Editing a nanobody against a DUF2185 domain-containing protein

The starting design is a 114-residue nanobody (VHH) modelled against a DUF2185 domain-containing protein from the PVC group of bacteria. Every structure and binding effect described here is computed, and none is measured.

Target sequence: MAIAPLKPDLPNPWPFDQPPNCAVFTTVHVMRQGKAITHIFHDEDDHGWQFHYPGAKTTSDLMIVALKEIYFHDPTVIEVADLLPGWKAVRSNVGAPWKREKNEPDSPQSTLSQS

Starting nanobody: DVQLQESGGGLVQAGGSLRLSCAASGSILSLDIMGWWRQAPGKEREFVARIVSGEPPFLADSVKGRFTISIDSAENTLALQMNRLKPEDTAVYYCFAVRTDVYWGQGTQVTVSS

Computed backbone of the complex, before any changes:
Amino acid sequence: MAIAPLKPDLPNPWPFDQPPNCAVFTTVHVMRQGKAITHIFHDEDDHGWQFHYPGAKTTSDLMIVALKEIYFHDPTVIEVADLLPGWKAVRSNVGAPWKREKNEPDSPQSTLSQS
Amino acid sequence: DVQLQESGGGLVQAGGSLRLSCAASGSILSLDIMGWWRQAPGKEREFVARIVSGEPPFLADSVKGRFTISIDSAENTLALQMNRLKPEDTAVYYCFAVRTDVYWGQGTQVTVSS
Repeated sequence: MAIAPLKPDLPNPWPFDQPPNCAVFTTVHVMRQGKAITHIFHDEDDHGWQFHYPGAKTTSDLMIVALKEIYFHDPTVIEVADLLPGWKAVRSNVGAPWKREKNEPDSPQSTLSQS
Repeated sequence: DVQLQESGGGLVQAGGSLRLSCAASGSILSLDIMGWWRQAPGKEREFVARIVSGEPPFLADSVKGRFTISIDSAENTLALQMNRLKPEDTAVYYCFAVRTDVYWGQGTQVTVSS
């Protein structure tokens, strides 16, 4: 058997402002159902990160994983690892360019459960 | 740079099997992550499976139990064994790999007829 010790090298330096073992939010759609990460949020209040496909319907769809697991799942997220707190990044699918937008503090669509 | 070349796609009847291979330039054991995504006509590209060093293989729920992902170090290939194929498995299958950058293959067509 050759699940041989492939020794994954995380990017060095690590490009996110949170460590690789930081708990971050994602969804069953991304991690279980194969949906691409198309919406990334970098929260202003705690500098947390969220990685979504826009079909999340309830809090039961949320998953918490280590940030490095997001990278292992879809390494293209490092393209926006420098996203400022209070901003979001959106793309149409994996491989497409990211569009960065500031989350408005009073916007009804600034929260995780908003679409 | 890592170059990836998929092979093994084709036309197969529902219930059948195919084995996809992804040959890598240089040693496949030096890659941190390898895996497969697929894209069906008119659909978004979707994750299928990945291998990460030191972890069990991970597969999307829709293919778990039917597909097996493995590394063949003697052949220097990543393989995707696809059993009990269904028409909804029809797609272009893309190999990807990560070392310092992300590398993609050109894709191989799998068509499952009823």

Residues are numbered sequentially along each chain, without an antibody numbering scheme. The nanobody's CDR1 and CDR2 reach the target's N-terminal loop at P5, P8 and D9, and also meet the helical residues F72 and H73. CDR3 lies against target P75. The framework joins in, with F47 and D61 making backbone hydrogen bonds to target G34 and R32, and W37 resting on target A36 and V94.

Each variant is built on the baseline, the best design so far, and compared with it. Edits always refer to the nanobody.

Variant 1. With S53D/E55D, association with the target is predicted to deteriorate. In the baseline's CDR2, S53 rests on target P5 and E55 lies near the like-charged target E69. The edits add an acid without removing the existing one, which may be unfavorable, but the variant's pose is too uncertain to show new contacts.

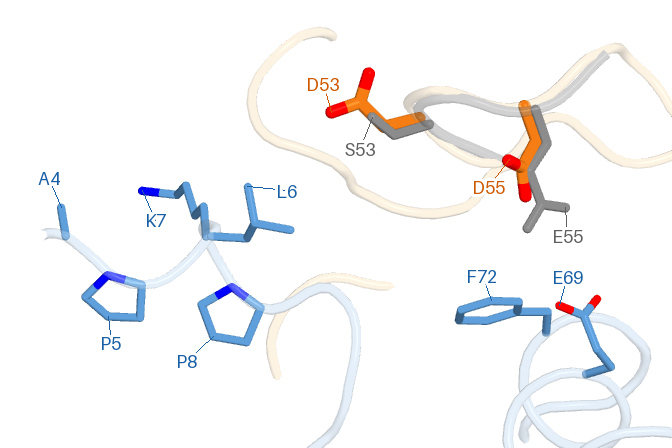
S53D/E55D near target P5 and E69, with old side chains in gray, new ones in orange and target residues in blue. Dashes in these pictures mark polar contacts in a single prediction; a bond that most other predictions lack is treated as absent in the text.

Variant 2. Next is I33L/R50N, and predicted affinity worsens. I33 in CDR1 ordinarily packs against target F72, while R50 in CDR2 hydrogen-bonds to target H73. Leucine stays hydrophobic, whereas asparagine gives up arginine's reach and charge. That makes R50N the likelier cause, though no reliable pose emerges to confirm it.

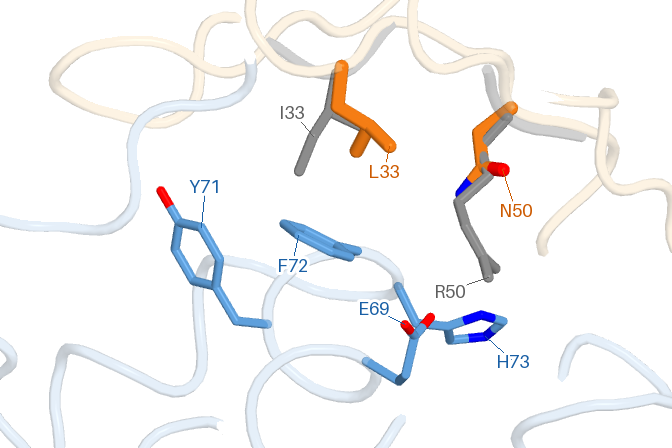
I33L/R50N laid onto the baseline pose, near target F72 and H73.

Variant 3. The R50K/S53Q variant is expected to bind less tightly than the baseline, and it cannot be placed with confidence. Lysine keeps the positive charge but lacks the flat guanidinium group that R50 offers target H73. Glutamine adds bulk beside target P5, so either edit could be responsible.

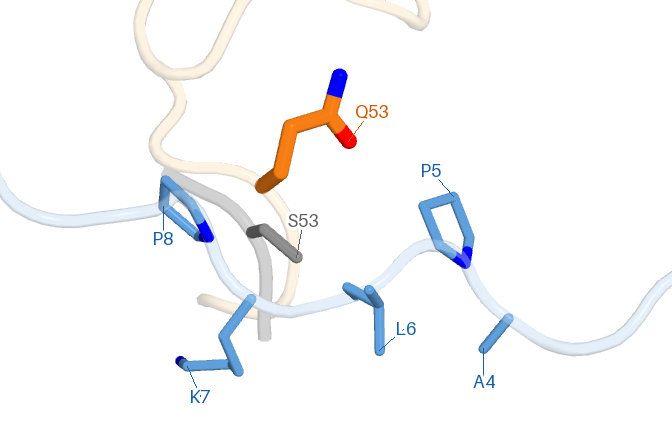
S53Q beside the target loop from A4 to P8.

Variant 4. The I33E/F58W pair compromises predicted affinity and leaves the pose unresolved. Glutamate puts a charge where isoleucine covers the ring of target F72, a poor match in principle. Tryptophan also enlarges the CDR2 side chain that lies on target M31, and the effects cannot be separated.

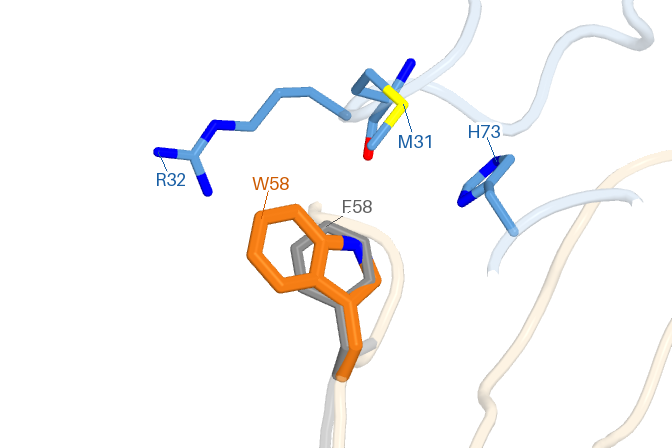
F58W laid onto the baseline pose, near target M31, R32 and H73.

Variant 5. With S30N/R50Y, the modelled association seems to weaken, and no dependable pose appears. S30 in CDR1 has no steady contact to lose. Suspicion therefore falls on position 50, where a rigid, neutral ring replaces the flexible arginine that bonds to target H73.

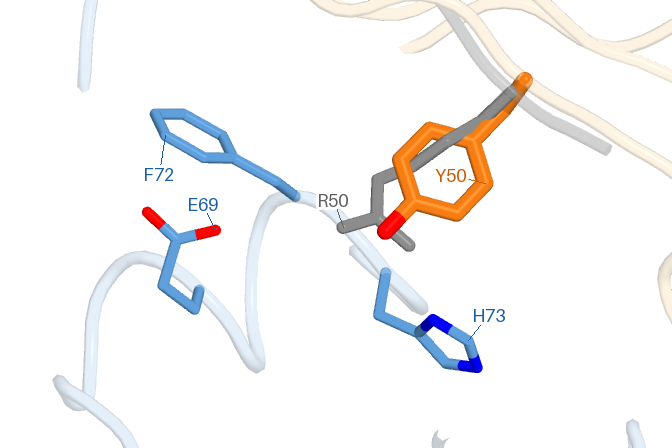
R50Y laid onto the baseline pose, near target E69, F72 and H73.

Variant 6. For R50I/G54V, computed affinity drops, with no trustworthy placement. The isoleucine side chain cannot hydrogen-bond to target H73. G54 only grazes target L6, but a branched valine there could restrict the shape of CDR2.

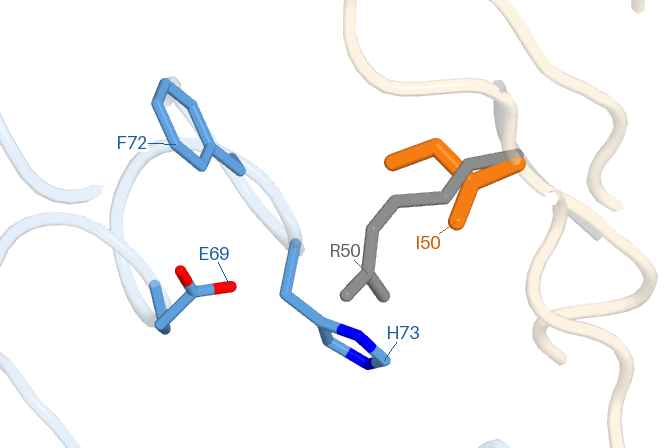
R50I laid onto the baseline pose, near target E69, F72 and H73.

Variant 7. The I28T/S53E complex is predicted to be looser than the baseline, and its geometry is uncertain. I28 in CDR1 makes no lasting contact, while glutamate brings a charge to the spot where S53 meets nonpolar target P5. That mismatch is plausible but is not tested alone.

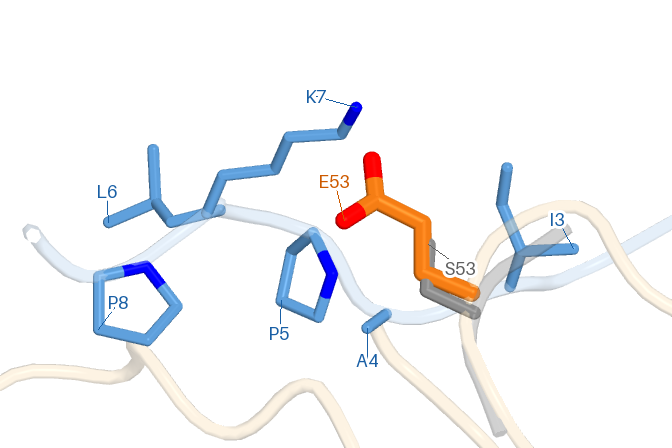
S53E beside the target loop from I3 to P8.

Variant 8. The D32E/R99S edits lower predicted affinity and give no convincing pose. D32 in CDR1 hydrogen-bonds to the backbone of target D9, despite their like charges. Glutamate retains the repulsion and may misplace the bond. R99 in CDR3 has no steady partner, though removing it makes the nanobody more negative.

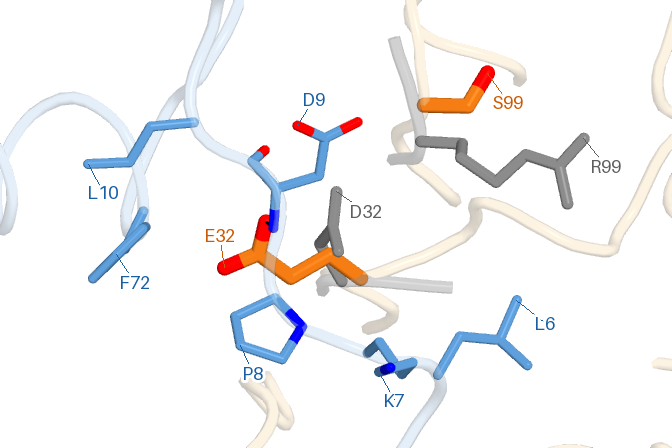
D32E/R99S with target residues L6 to L10 and F72.

Variant 9. With S53L/F58L, association is computed to deteriorate, again without a settled pose. Leucine may crowd target P5 at position 53 and cover target M31 less well at position 58. Acidic, neutral polar and hydrophobic replacements for S53 all fare poorly, hinting that small size matters, although each comes with a second edit.

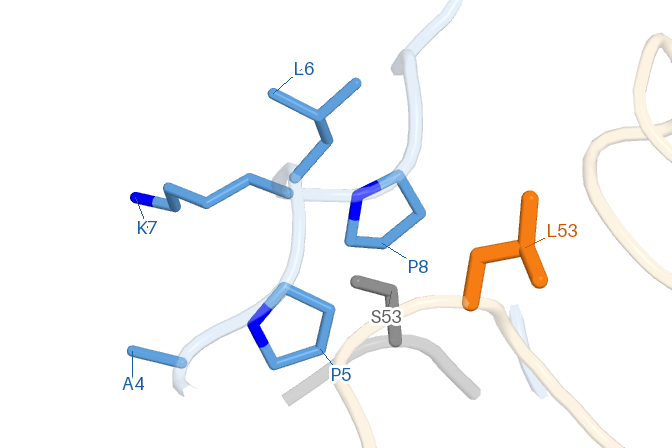
S53L beside the target loop from A4 to P8.

Variant 10. Now R50Y is tried alone, and predicted affinity worsens, with no reliable pose. This edit is thus enough to do harm without S30N. Tyrosine can hydrogen-bond, but it apparently cannot stand in for arginine beside target H73.

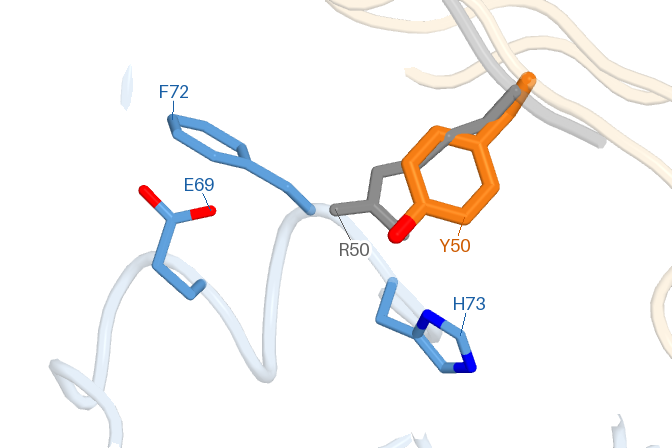
R50Y alone, laid onto the baseline pose near target E69, F72 and H73.

Variant 11. The L31F/D32Y variant is predicted to bind more tightly than the baseline. L31 has no stable contact, whereas F31 forms a backbone-to-backbone hydrogen bond with target K7. Y32 gives up the aspartate's bond to target D9 but sheds the charge repulsion and packs against target K7 and D9. Nanobody I51 also gains contact with target L6. The pair probably seats CDR1 better along the loop, and both edits enter the baseline.

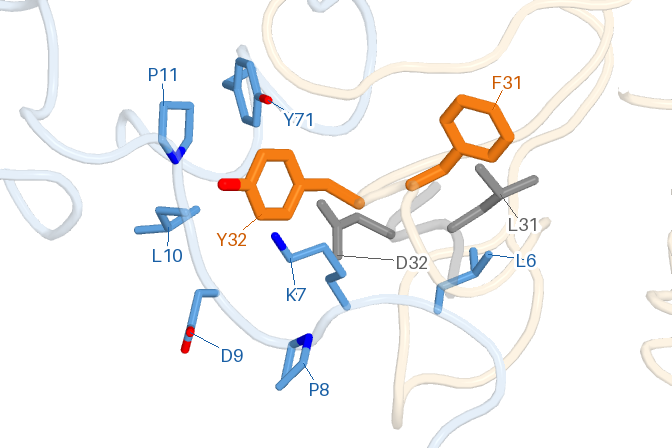
L31F/D32Y along target residues L6 to P11, with target Y71.

Variant 12. The I33L edit leaves predicted affinity about the same. In the current baseline I33 packs on target Y71, F72 and P75. Leucine keeps the aromatic partners but loses P75, and nanobody I51 slips off target L6. A similar aliphatic side chain seems tolerable, which points further toward R50N in variant 2. The baseline keeps I33.

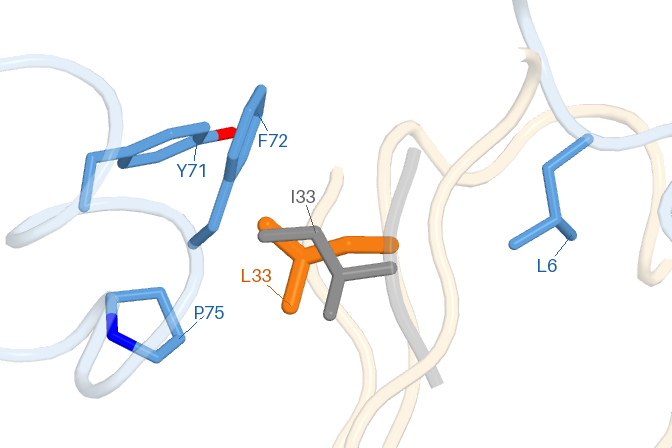
I33L among target L6, Y71, F72 and P75.

Variant 13. With F58H/V102E, predicted association deteriorates sharply, and the pose becomes unreliable. F58 now only brushes target M31 and H73, whereas V102 in CDR3 packs against target P75 and T76. Pressing a carboxylate onto that patch is the more obvious liability, though histidine may contribute.

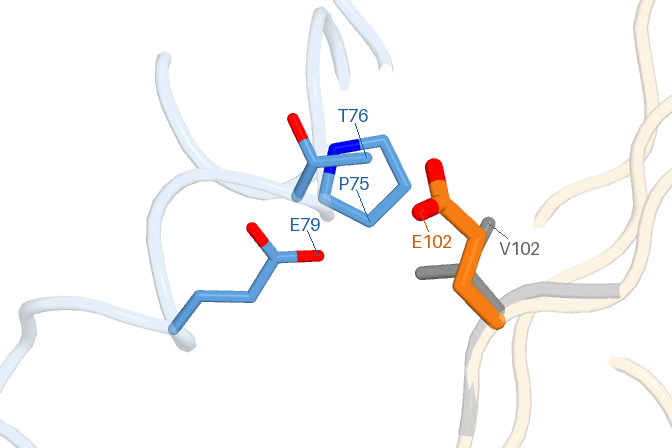
V102E laid onto the baseline pose, near target P75, T76 and E79.

Variant 14. For S30W/I33Y, computed affinity falls steeply, with no credible placement. S30 makes only glancing contact with target K7, and I33 fits against target Y71, F72 and P75. Both replacements are much larger, so crowding at either site could explain the loss.

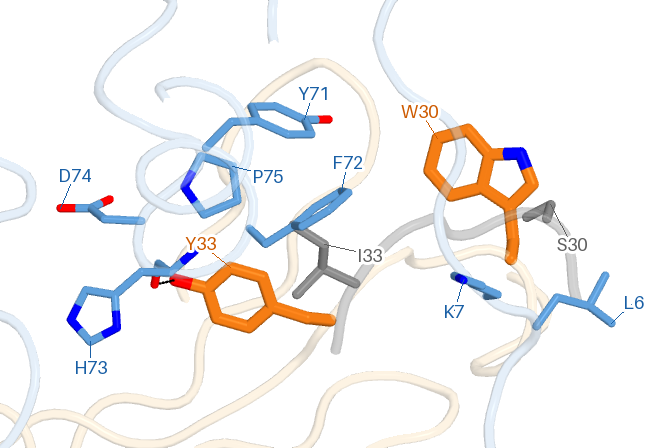
S30W/I33Y near target L6, K7 and Y71 to P75.

Variant 15. The R50S variant is expected to bind far less tightly than the baseline and has no clear pose. In this baseline R50 forms a salt bridge with target E69, hydrogen-bonds to the backbone of target F72 and packs against that residue. Serine is short and uncharged, so this lone edit suggests that arginine's reach and polar head matter greatly.

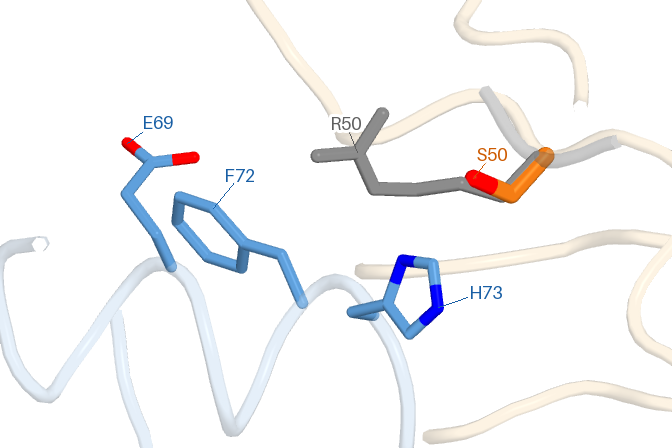
R50S laid onto the baseline pose, near target E69, F72 and H73.

Variant 16. The S30W/R50Y combination severely compromises predicted affinity, and no firm pose is found. Tyrosine cannot supply the salt bridge to target E69, consistent with its earlier showing. Tryptophan near target K7 may add to the damage, but it is never tested by itself.

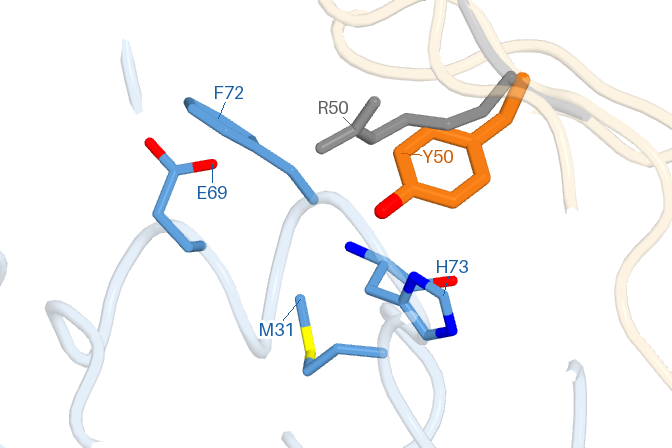
R50Y laid onto the baseline pose, near target M31, E69, F72 and H73.

Variant 17. With L29S/G54E, predicted association improves greatly. In CDR1, L29 packs on target P5, whereas S29 makes a backbone-to-backbone hydrogen bond with target K7. In CDR2, E54 reaches target P8, where glycine has no steady contact. Meanwhile, nanobody E44 and I51 lose their packing on target Y53 and L6, respectively. A smaller residue at 29 may let the backbones approach, but the contacts do not fully explain so large a gain. Both edits are carried forward.

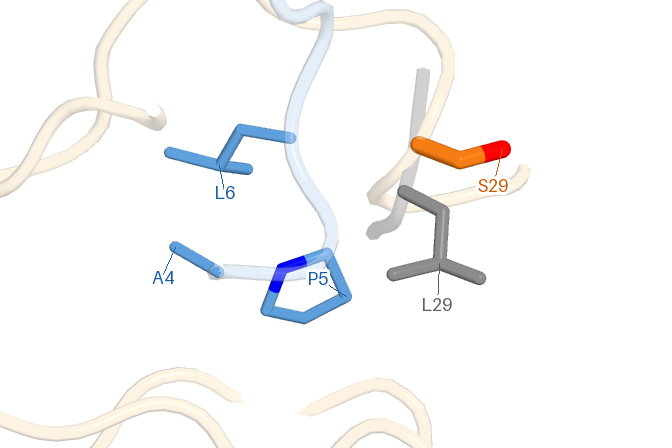
L29S beside target A4, P5 and L6.

Variant 18. Next comes V98A, and predicted affinity improves. V98 in CDR3 packs on target Y71 and P75, and alanine retains only P75. In exchange, the backbone of nanobody R99 hydrogen-bonds to target Y71, Y32 bonds to the backbone of target L10, and W104 meets target V94. Trimming the side chain seems to let its surroundings settle closer. A98 joins the baseline.

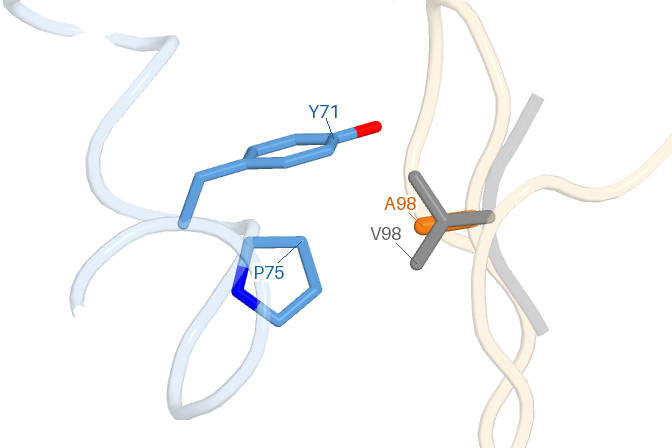
V98A beside target Y71 and P75.

Variant 19. The Y32K/I33Y complex is predicted to be far weaker than the baseline, with no dependable pose. Y32 lies along target K7, D9, L10 and P11. Lysine might pair with D9, but it gives up the broad ring and the hydroxyl available to bond with L10. Tyrosine at 33 may again crowd target Y71, F72 and P75, so neither edit can be blamed alone.

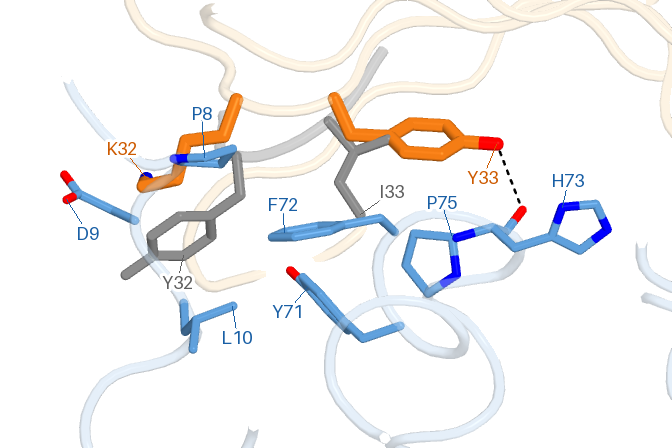
Y32K/I33Y near target P8 to L10 and Y71 to P75.

The best design overall is variant 18, carrying L29S/L31F/D32Y/G54E/V98A. It is predicted to bind far better than the start, and its interface is modelled with confidence.

Final nanobody: DVQLQESGGGLVQAGGSLRLSCAASGSISSFYIMGWWRQAPGKEREFVARIVSEEPPFLADSVKGRFTISIDSAENTLALQMNRLKPEDTAVYYCFAARTDVYWGQGTQVTVSS

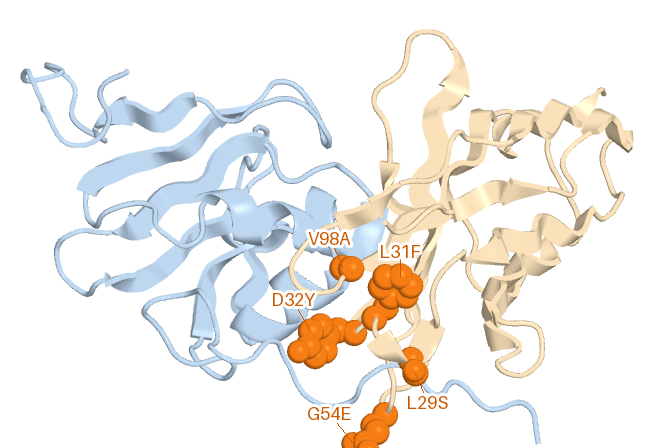
The whole final complex, with the target in pale blue, the nanobody in pale orange and the side chains that differ from the start as orange spheres.

Against this target, the predictions favor a CDR1 that follows the N-terminal loop closely. S29 and F31 bond through their backbones to target K7, and an uncharged aromatic at 32 lies along target K7 and D9 to P11. These edits arrive in pairs, so their individual shares are unknown. So is that of E54, which has no steady contact in the final model.

At the target's helical patch, the predictions favor arginine at 50 for E69 and F72, isoleucine or leucine at 33 for Y71 and F72, and a small alanine at 98 beside P75. Nonpolar F96 and V102 also cover target P75. Framework W37, F47 and D61 keep their starting contacts, although no variant tests them.

The clearest thing to avoid is replacing R50. Paired edits also argue, less firmly, against enlarging S53, replacing F58, putting tryptophan at 30 or tyrosine at 33, and placing a charge at 32, 33 or 102.